Side-chain substitutions in a minibinder against an Arabidopsis fructosidase inhibitor

The target is cell wall / vacuolar inhibitor of fructosidase 2 from Arabidopsis thaliana.

Target sequence: KSNTTTIIESTCKTTNYYKFCVSALKSDPRSPTADTKGLASIMVGVGMTNATSTANYIAGNLSATVKDTVLKKVLQDCSEKYALAADSLRLTIQDLDDEAYDYASMHVLAAQDYPNVCRNIFRRVKGLAYPVEIRRREASLRRICGVVSGILDRLVE

Starting minibinder, 87 residues: MDVIRSITKEDGKPKAVLNIELDVPGKVEIEVSTDGDEVFVSSPENEELNFTRKFPYLKLSNPKATQEVVEKDGKQVLKIKIVINIQ

Modelled complex:
Amino acid sequence: KSNTTTIIESTCKTTNYYKFCVSALKSDPRSPTADTKGLASIMVGVGMTNATSTANYIAGNLSATVKDTVLKKVLQDCSEKYALAADSLRLTIQDLDDEAYDYASMHVLAAQDYPNVCRNIFRRVKGLAYPVEIRRREASLRRICGVVSGILDRLVE
Amino acid sequence: MDVIRSITKEDGKPKAVLNIELDVPGKVEIEVSTDGDEVFVSSPENEELNFTRKFPYLKLSNPKATQEVVEKDGKQVLKIKIVINIQ
């Protein structure tokens, strides 16, 4: 019986989302040969996919099918915020490649900030409900970014 | 209130930045200070402007705030930009 804790498990112990972290990393075929920086990059990639998919979902599945011009505009603005989040995560990949972990941390935090802007746009318009699916996607991206931040803490130590 | 943290370059030097957006139709009194990696923002006029933000692993100094009122979707909105030196 092996006495070795996997790098995935030891890395995920530094995060507030251990089970999610382990599950997400084990789902990626690159993880078995990744070092801690590689695991961070994989999780950033999960976040980029989530943010991009959310931007496309809002624009294509919600905004494009809504006739109310106020709601359509709010949805378009939200889609833009998730696109900016994806771009911030793209910059995080570049920062990781450069081992600029302070910059990587800032770009992850920026990615985390943009979904809050989307939620606040809905709050500012009286009578608009914040769609359940957008709320679910917001929570998912926040969790992913939280995992990345936790892994970055390990890299800085 | 919307707050976005970022890093940008001014005159070739990296700066820590807070971009803040409020639904307020005019400029407000705002105080900004730093301690280590934290930025402290306060305002006697707006309780939302009493908060802190971290820029992990960075040493911050000399924050400077500017304010601009812009029109967005028929409403006046206050934009505050806080540019902070990284030591």

All structures and binding effects described here are computed, and however reasonable they seem, none has been measured.

Round 1. R5Y brings a large predicted loss against the starting design. In the binder's first strand, Arg5 lies against target Met106 and Leu109 and holds target Asp113 through both a salt bridge and a backbone hydrogen bond. With tyrosine, the binder has no reliable placement on the target. A rigid, neutral ring probably cannot stand in for a flexible chain with a positive tip. The starting design remains the running best.

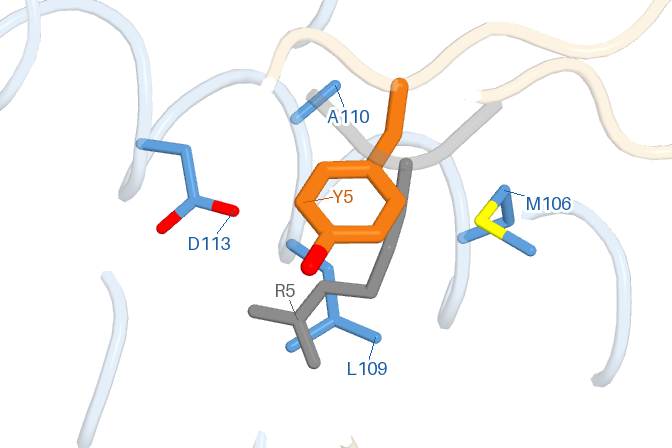
R5Y beside target Met106, Leu109, Ala110 and Asp113, with the old side chain in gray, the new one in orange and target residues in blue. These views use one predicted model apiece and draw its polar contacts as dashes; some don't hold up in repeat predictions, and the text doesn't count them.

Round 2. With I7L, the design is predicted to bind more tightly. Binder Ile7, also in the first strand, touches target Met106, while leucine reaches both Met106 and target Tyr103. Leucine is the same size but branches farther from the backbone, which may suit this nonpolar patch better. The gain comes even though binder Asp23 loses its salt bridge to target Arg124. I7L is carried forward.

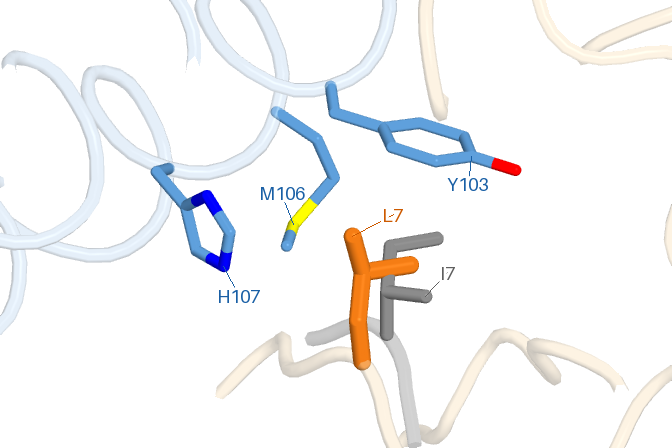
I7L with target Tyr103, Met106 and His107.

Round 3. D2F and L58N together are predicted to destabilize the complex. Binder Asp2 makes a hydrogen bond to target Asn120 and a salt bridge to target Arg124; phenylalanine makes neither, though it rests against Arg124 and keeps the contact with target Val117. In a binder loop, Leu58 touches target Asp102 and Tyr103, whereas asparagine finds no lasting partner. Binder Glu21 now pairs with Arg124, but binder Tyr57 loses its hydrogen bond to target Asp153 and part of its packing. Either substitution could be responsible, and neither is kept.

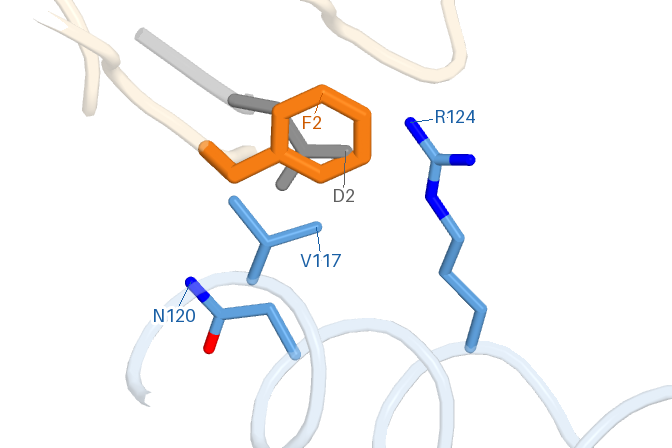
D2F with target Val117, Asn120 and Arg124.

Round 4. The R5F variant is expected to be a far weaker binder than the running best. Phenylalanine cannot reproduce the salt bridge from binder Arg5 to target Asp113, and no dependable bound arrangement emerges. Since it fares like tyrosine, the trouble in round 1 probably lies with the ring or the missing charge, and not with the hydroxyl. Arg5 stays.

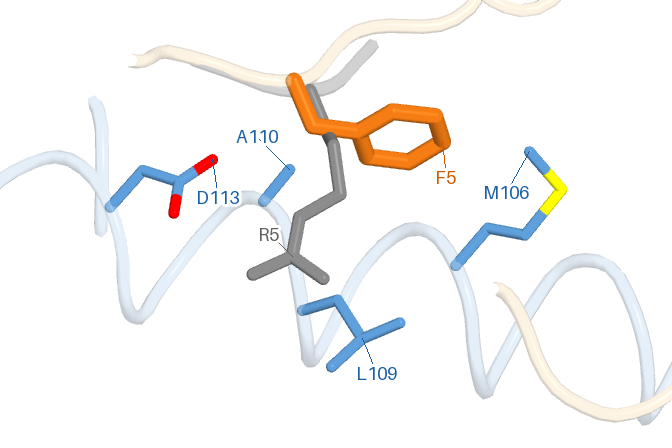
R5F with target Met106, Leu109, Ala110 and Asp113.

Round 5. L7Y gives a predicted loss. Tyrosine keeps the contacts of binder Leu7 with target Tyr103 and Met106 and adds target His107. Other contacts shift, and although some are new, binder Asp2 loses its hydrogen bond to target Asn120, binder Phe55 leaves Met106, and binder Tyr57 leaves target Asp102. The larger ring may fit only by nudging the rest of the interface, so touching more of the target need not help. Leucine is retained.

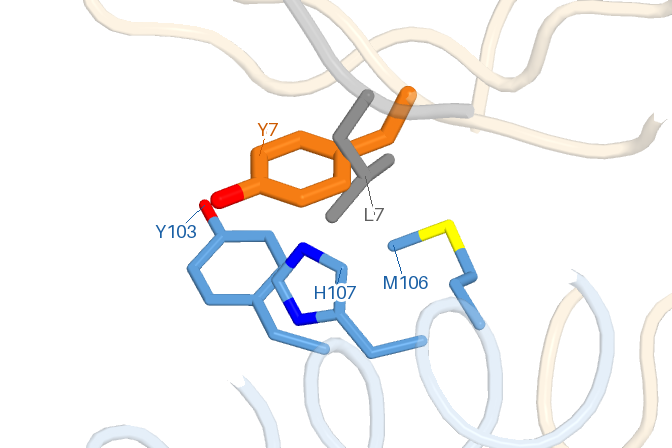
L7Y with target Tyr103, Met106 and His107.

Round 6. Combining L7K with P14E is predicted to destabilize the complex severely. Binder Leu7 and Pro14, the latter in the second strand, both lie against target Tyr103, and Leu7 also covers target Met106. The variant cannot be placed with confidence. Burying charges on this patch would mean stripping away their water, a likely cost, although the two effects cannot be separated. Both substitutions are dropped.

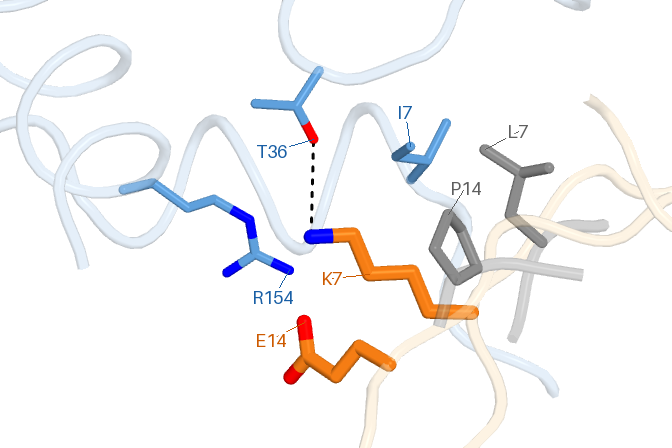
L7K and P14E, with the old binder overlaid on the new pose and target Ile7, Thr36 and Arg154 drawn.

Round 7. After I4F, the design is predicted to bind more weakly. Ile4, in the binder's first strand, sits against target Asp113, Tyr114 and Val117. Phenylalanine keeps the first two but loses Val117, and the backbone hydrogen bond between binder Met1 and target Asn120 disappears. Gains elsewhere, including a restored salt bridge from binder Asp23 to target Arg124, do not compensate. A flat ring seems to match this helical surface less well than a branched chain, and the running best is unchanged.

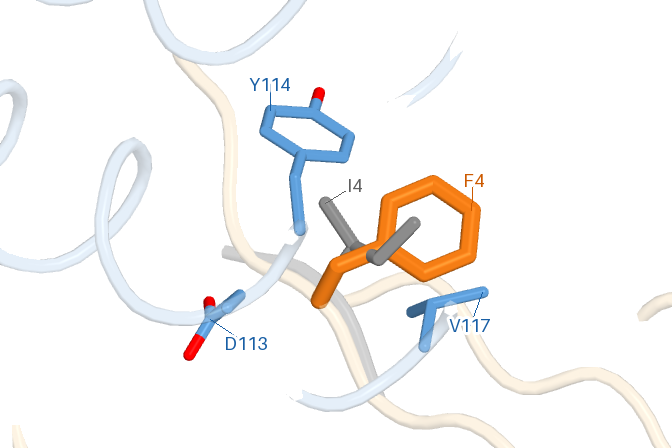
I4F with target Asp113, Tyr114 and Val117.

Round 8. R5E produces a large predicted loss. Where binder Arg5 offers a positive charge to target Asp113, glutamate offers a negative one, and the binder's position becomes uncertain. Repulsion between the two carboxylates is a reasonable explanation, though the aromatic variants show that a loss this large can occur without it. The substitution is discarded.

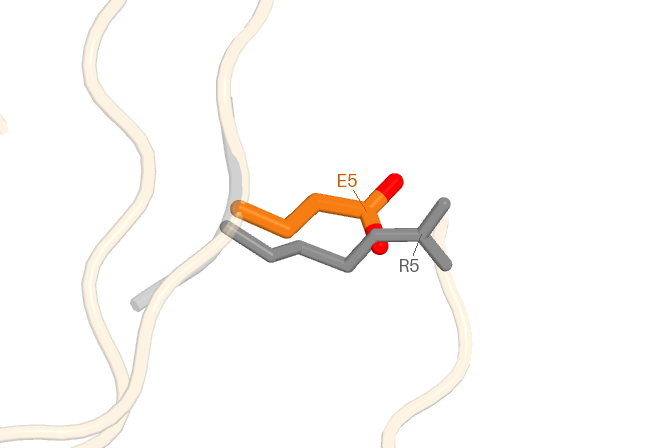
R5E, with the old binder overlaid on the new pose and no target residue near enough to draw.

Round 9. The pair I4R and Y57R is expected to make a much weaker binder. It removes the packing of binder Ile4 as well as the loop residue Tyr57, which touches target Asp102, Ser105 and Val156 and forms a hydrogen bond to target Asp153. No trustworthy pose results. Arginine might seem suited to the acidic neighbors of position 57, but it is probably a poor match for target Tyr114 and Val117 near position 4. The blame cannot be divided, and neither is kept.

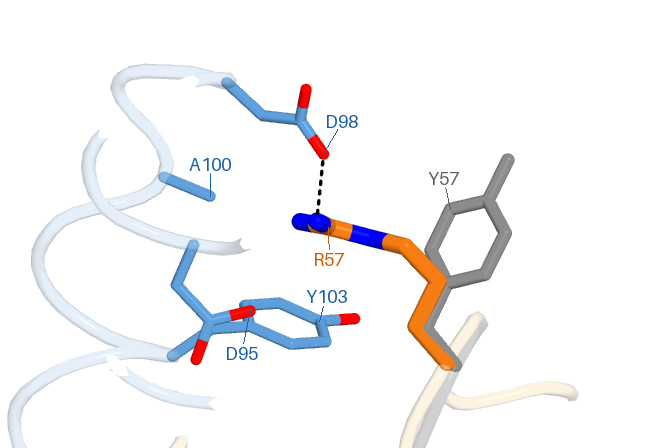
Y57R, with the old binder overlaid on the new pose and target Asp95, Asp98, Ala100 and Tyr103 drawn.

Round 10. A design carrying D2F and L7D is predicted to bind far more weakly. The polar links from binder Asp2 to target Asn120 and Arg124 are given up, and a carboxylate replaces the leucine that covers target Tyr103 and Met106. With no well-defined complex, new contacts cannot be read. Each substitution plausibly puts unsuitable chemistry on its patch, and the running best stands.

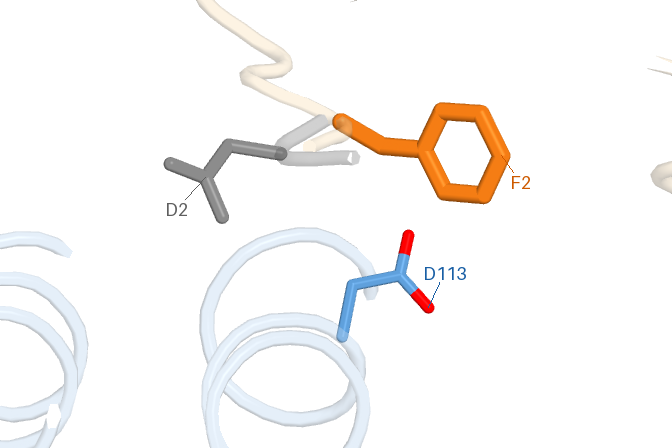
D2F, with the old binder overlaid on the new pose and target Asp113 drawn.

Round 11. R5Y, now made in the design containing Leu7, is again predicted to destabilize the complex greatly. The hold of binder Arg5 on target Leu109 and Asp113 gives way to an uncertain placement, as in round 1. The improvement at position 7 evidently cannot offset an aromatic ring here, so arginine remains.

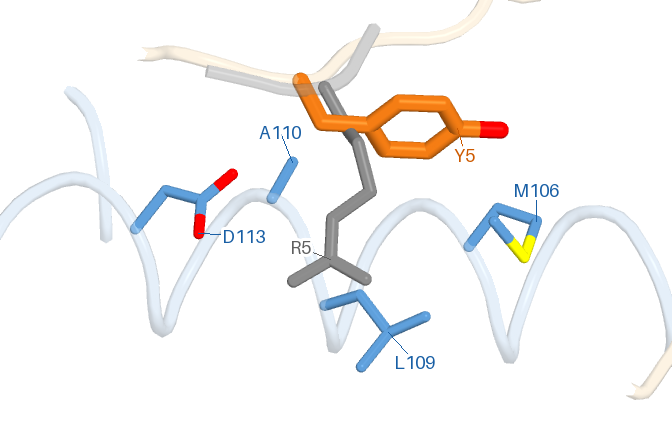
R5Y with target Met106, Leu109, Ala110 and Asp113.

Round 12. Y57H yields a slight predicted gain. Like the tyrosine it replaces, binder His57 forms a hydrogen bond to target Asp153 and touches target Asp102 and Val156, but it no longer meets target Ser105. A smaller polar ring thus appears sufficient in this loop, though the contacts do not explain why it does a little better. Y57H joins I7L in the running best.

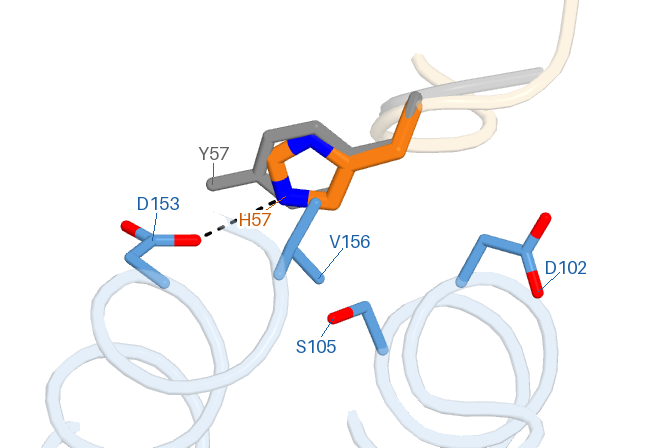
Y57H with target Asp102, Ser105, Asp153 and Val156.

Round 13. With I4V and D11G, the design is expected to be a weaker binder. Valine, one carbon smaller than isoleucine, still touches target Asp113 and Tyr114 but misses target Val117. Binder position 11 lies in a loop and has no lasting contact with the target in either form. Losing Val117 echoes round 7 and suggests that this contact matters, although added flexibility from glycine could also contribute. Both substitutions are left behind.

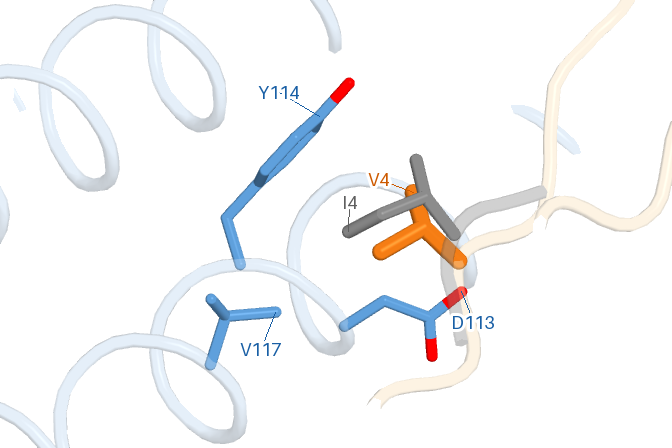
I4V with target Asp113, Tyr114 and Val117.

Round 14. P14I and I84M are predicted to stabilize the complex. Binder Pro14 only grazes target Tyr103 in the running best, whereas isoleucine settles against it. Position 84, in the binder's seventh strand, makes no steady contact before or after. The binder's loop also adjusts: Pro56 gains a backbone hydrogen bond to target Ser105, His57 trades target Asp102 for Ser105 and Leu152, and Leu58 leaves Tyr103. Better nonpolar cover from Ile14 is a plausible cause, but it is not tested alone. Both substitutions are carried forward.

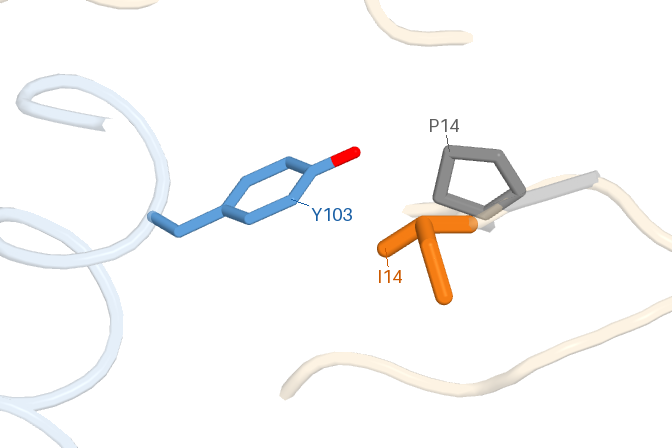
P14I with target Tyr103.

Round 15. R5V, together with the reversions I14P and M84I, leads to a predicted loss. Binder Val5 keeps the backbone hydrogen bond to target Asp113 and touches target Leu109 and Ala110, while binder Arg53 takes over the salt bridge to Asp113. The loop contacts gained in round 14 vanish. Because the reversions undo an earlier gain, the loss cannot be pinned on valine. The complex does stay well defined, perhaps because a small side chain leaves room for Arg53. The running best is unchanged.

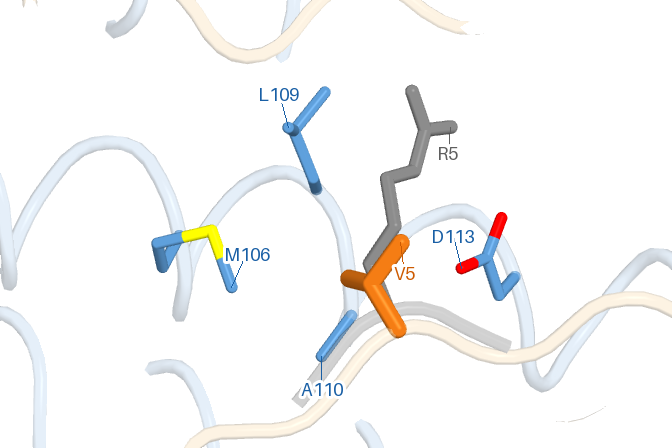
R5V with target Met106, Leu109, Ala110 and Asp113.

Round 16. The combination of R5V, H57N and Q87E is predicted, with some doubt, to bind more weakly. Binder Val5 contacts target Met106, Leu109 and Ala110, and binder Arg53 again supplies the salt bridge to target Asp113. Binder Asn57 forms hydrogen bonds to target Ser105 and Asp153 and still touches target Val156, but it packs less broadly than histidine, and binder Pro56 loses its backbone bond to Ser105. Residue 87, at the binder's end, has no steady partner either way. Thinner loop packing or an imperfect replacement for Arg5 may be the cost, and none of the three is kept.

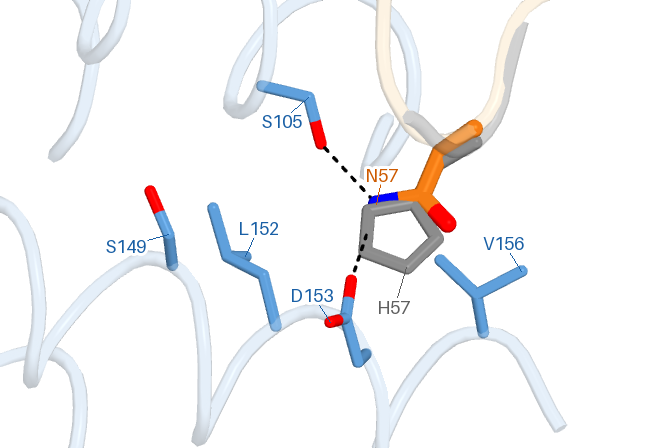
H57N with target Ser105, Ser149, Leu152, Asp153 and Val156.

Round 17. N46S leaves predicted binding essentially unchanged. Neither asparagine nor serine at this binder loop position engages the target steadily, so a swap between small polar residues would be expected to matter little. Binder His57 loses its contact with target Leu152 at no evident cost. The running best keeps Asn46.

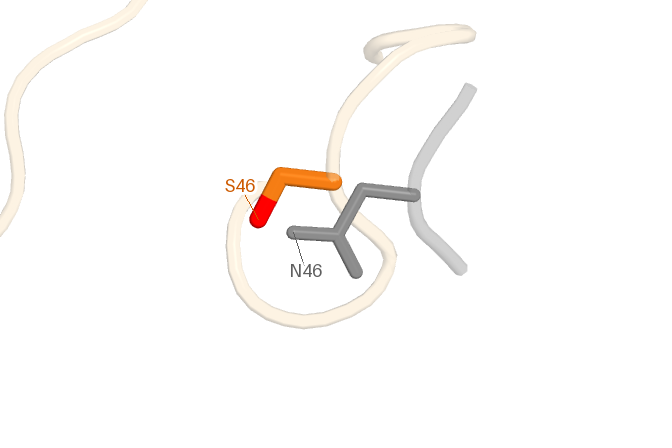
N46S, with no target residue near enough to draw.

Round 18. With V32A, E45D and P56K, the design is expected to be a stronger binder. Binder Pro56 touches target Leu109 and makes a backbone hydrogen bond to target Ser105; lysine instead forms a hydrogen bond to target Ser149 and a salt bridge to target Asp153. Binder His57 returns to target Asp102, leaving Ser105 and Leu152, and binder Leu58 regains target Tyr103. Binder positions 32, in the third strand, and 45, in a loop, have no lasting target contacts. The new charge pair is the likeliest source of the gain, though indirect effects of the other two cannot be excluded. All three are kept.

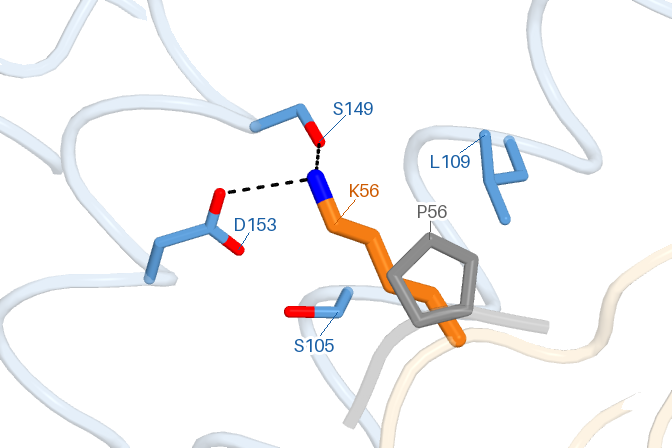
P56K with target Ser105, Leu109, Ser149 and Asp153.

The design from round 18 is the best overall. It carries I7L, P14I, V32A, E45D, P56K, Y57H and I84M, has a confidently modelled interface, and is predicted to bind far more tightly than the starting design.

Final sequence: MDVIRSLTKEDGKIKAVLNIELDVPGKVEIEASTDGDEVFVSSPDNEELNFTRKFKHLKLSNPKATQEVVEKDGKQVLKIKIVMNIQ

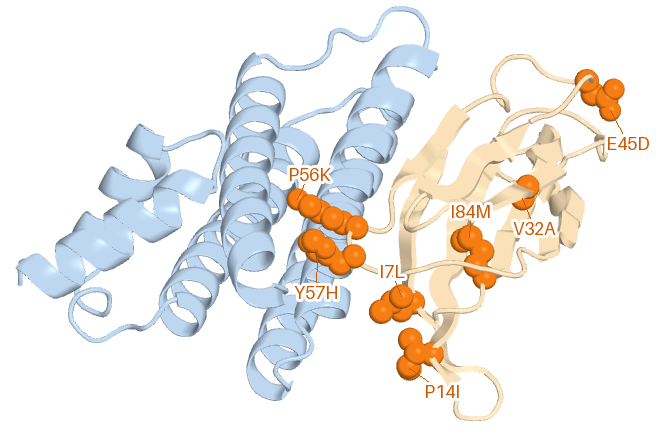
The whole final complex, with the target in pale blue, the binder in pale orange and side chains that differ from the start as orange spheres.

The predictions favor a binder that meets this target's helices with its first strand and the loop from positions 55 to 58. At the start of the strand, they favor aspartate at position 2, facing target Asn120 and Arg124, although it is only ever replaced alongside another residue. Isoleucine at position 4 reaches target Val117, which both phenylalanine and valine miss. Arginine at position 5 combines packing against target Leu109 with a salt bridge to target Asp113. Around target Tyr103 and Met106, the preference is for medium-sized aliphatic side chains: leucine at position 7 and probably isoleucine at position 14, supported by binder Phe55 and Leu58.

In the loop, the predictions favor partners for target Asp153, with lysine at position 56 as the likely contributor of charge attraction and a hydrogen-bonding ring at position 57, where histidine has a slight edge over tyrosine. They argue against aromatic rings at positions 4, 5 and 7 and against a negative charge at position 5. On the evidence of paired substitutions, they also disfavor charges at the nonpolar positions 4, 7 and 14.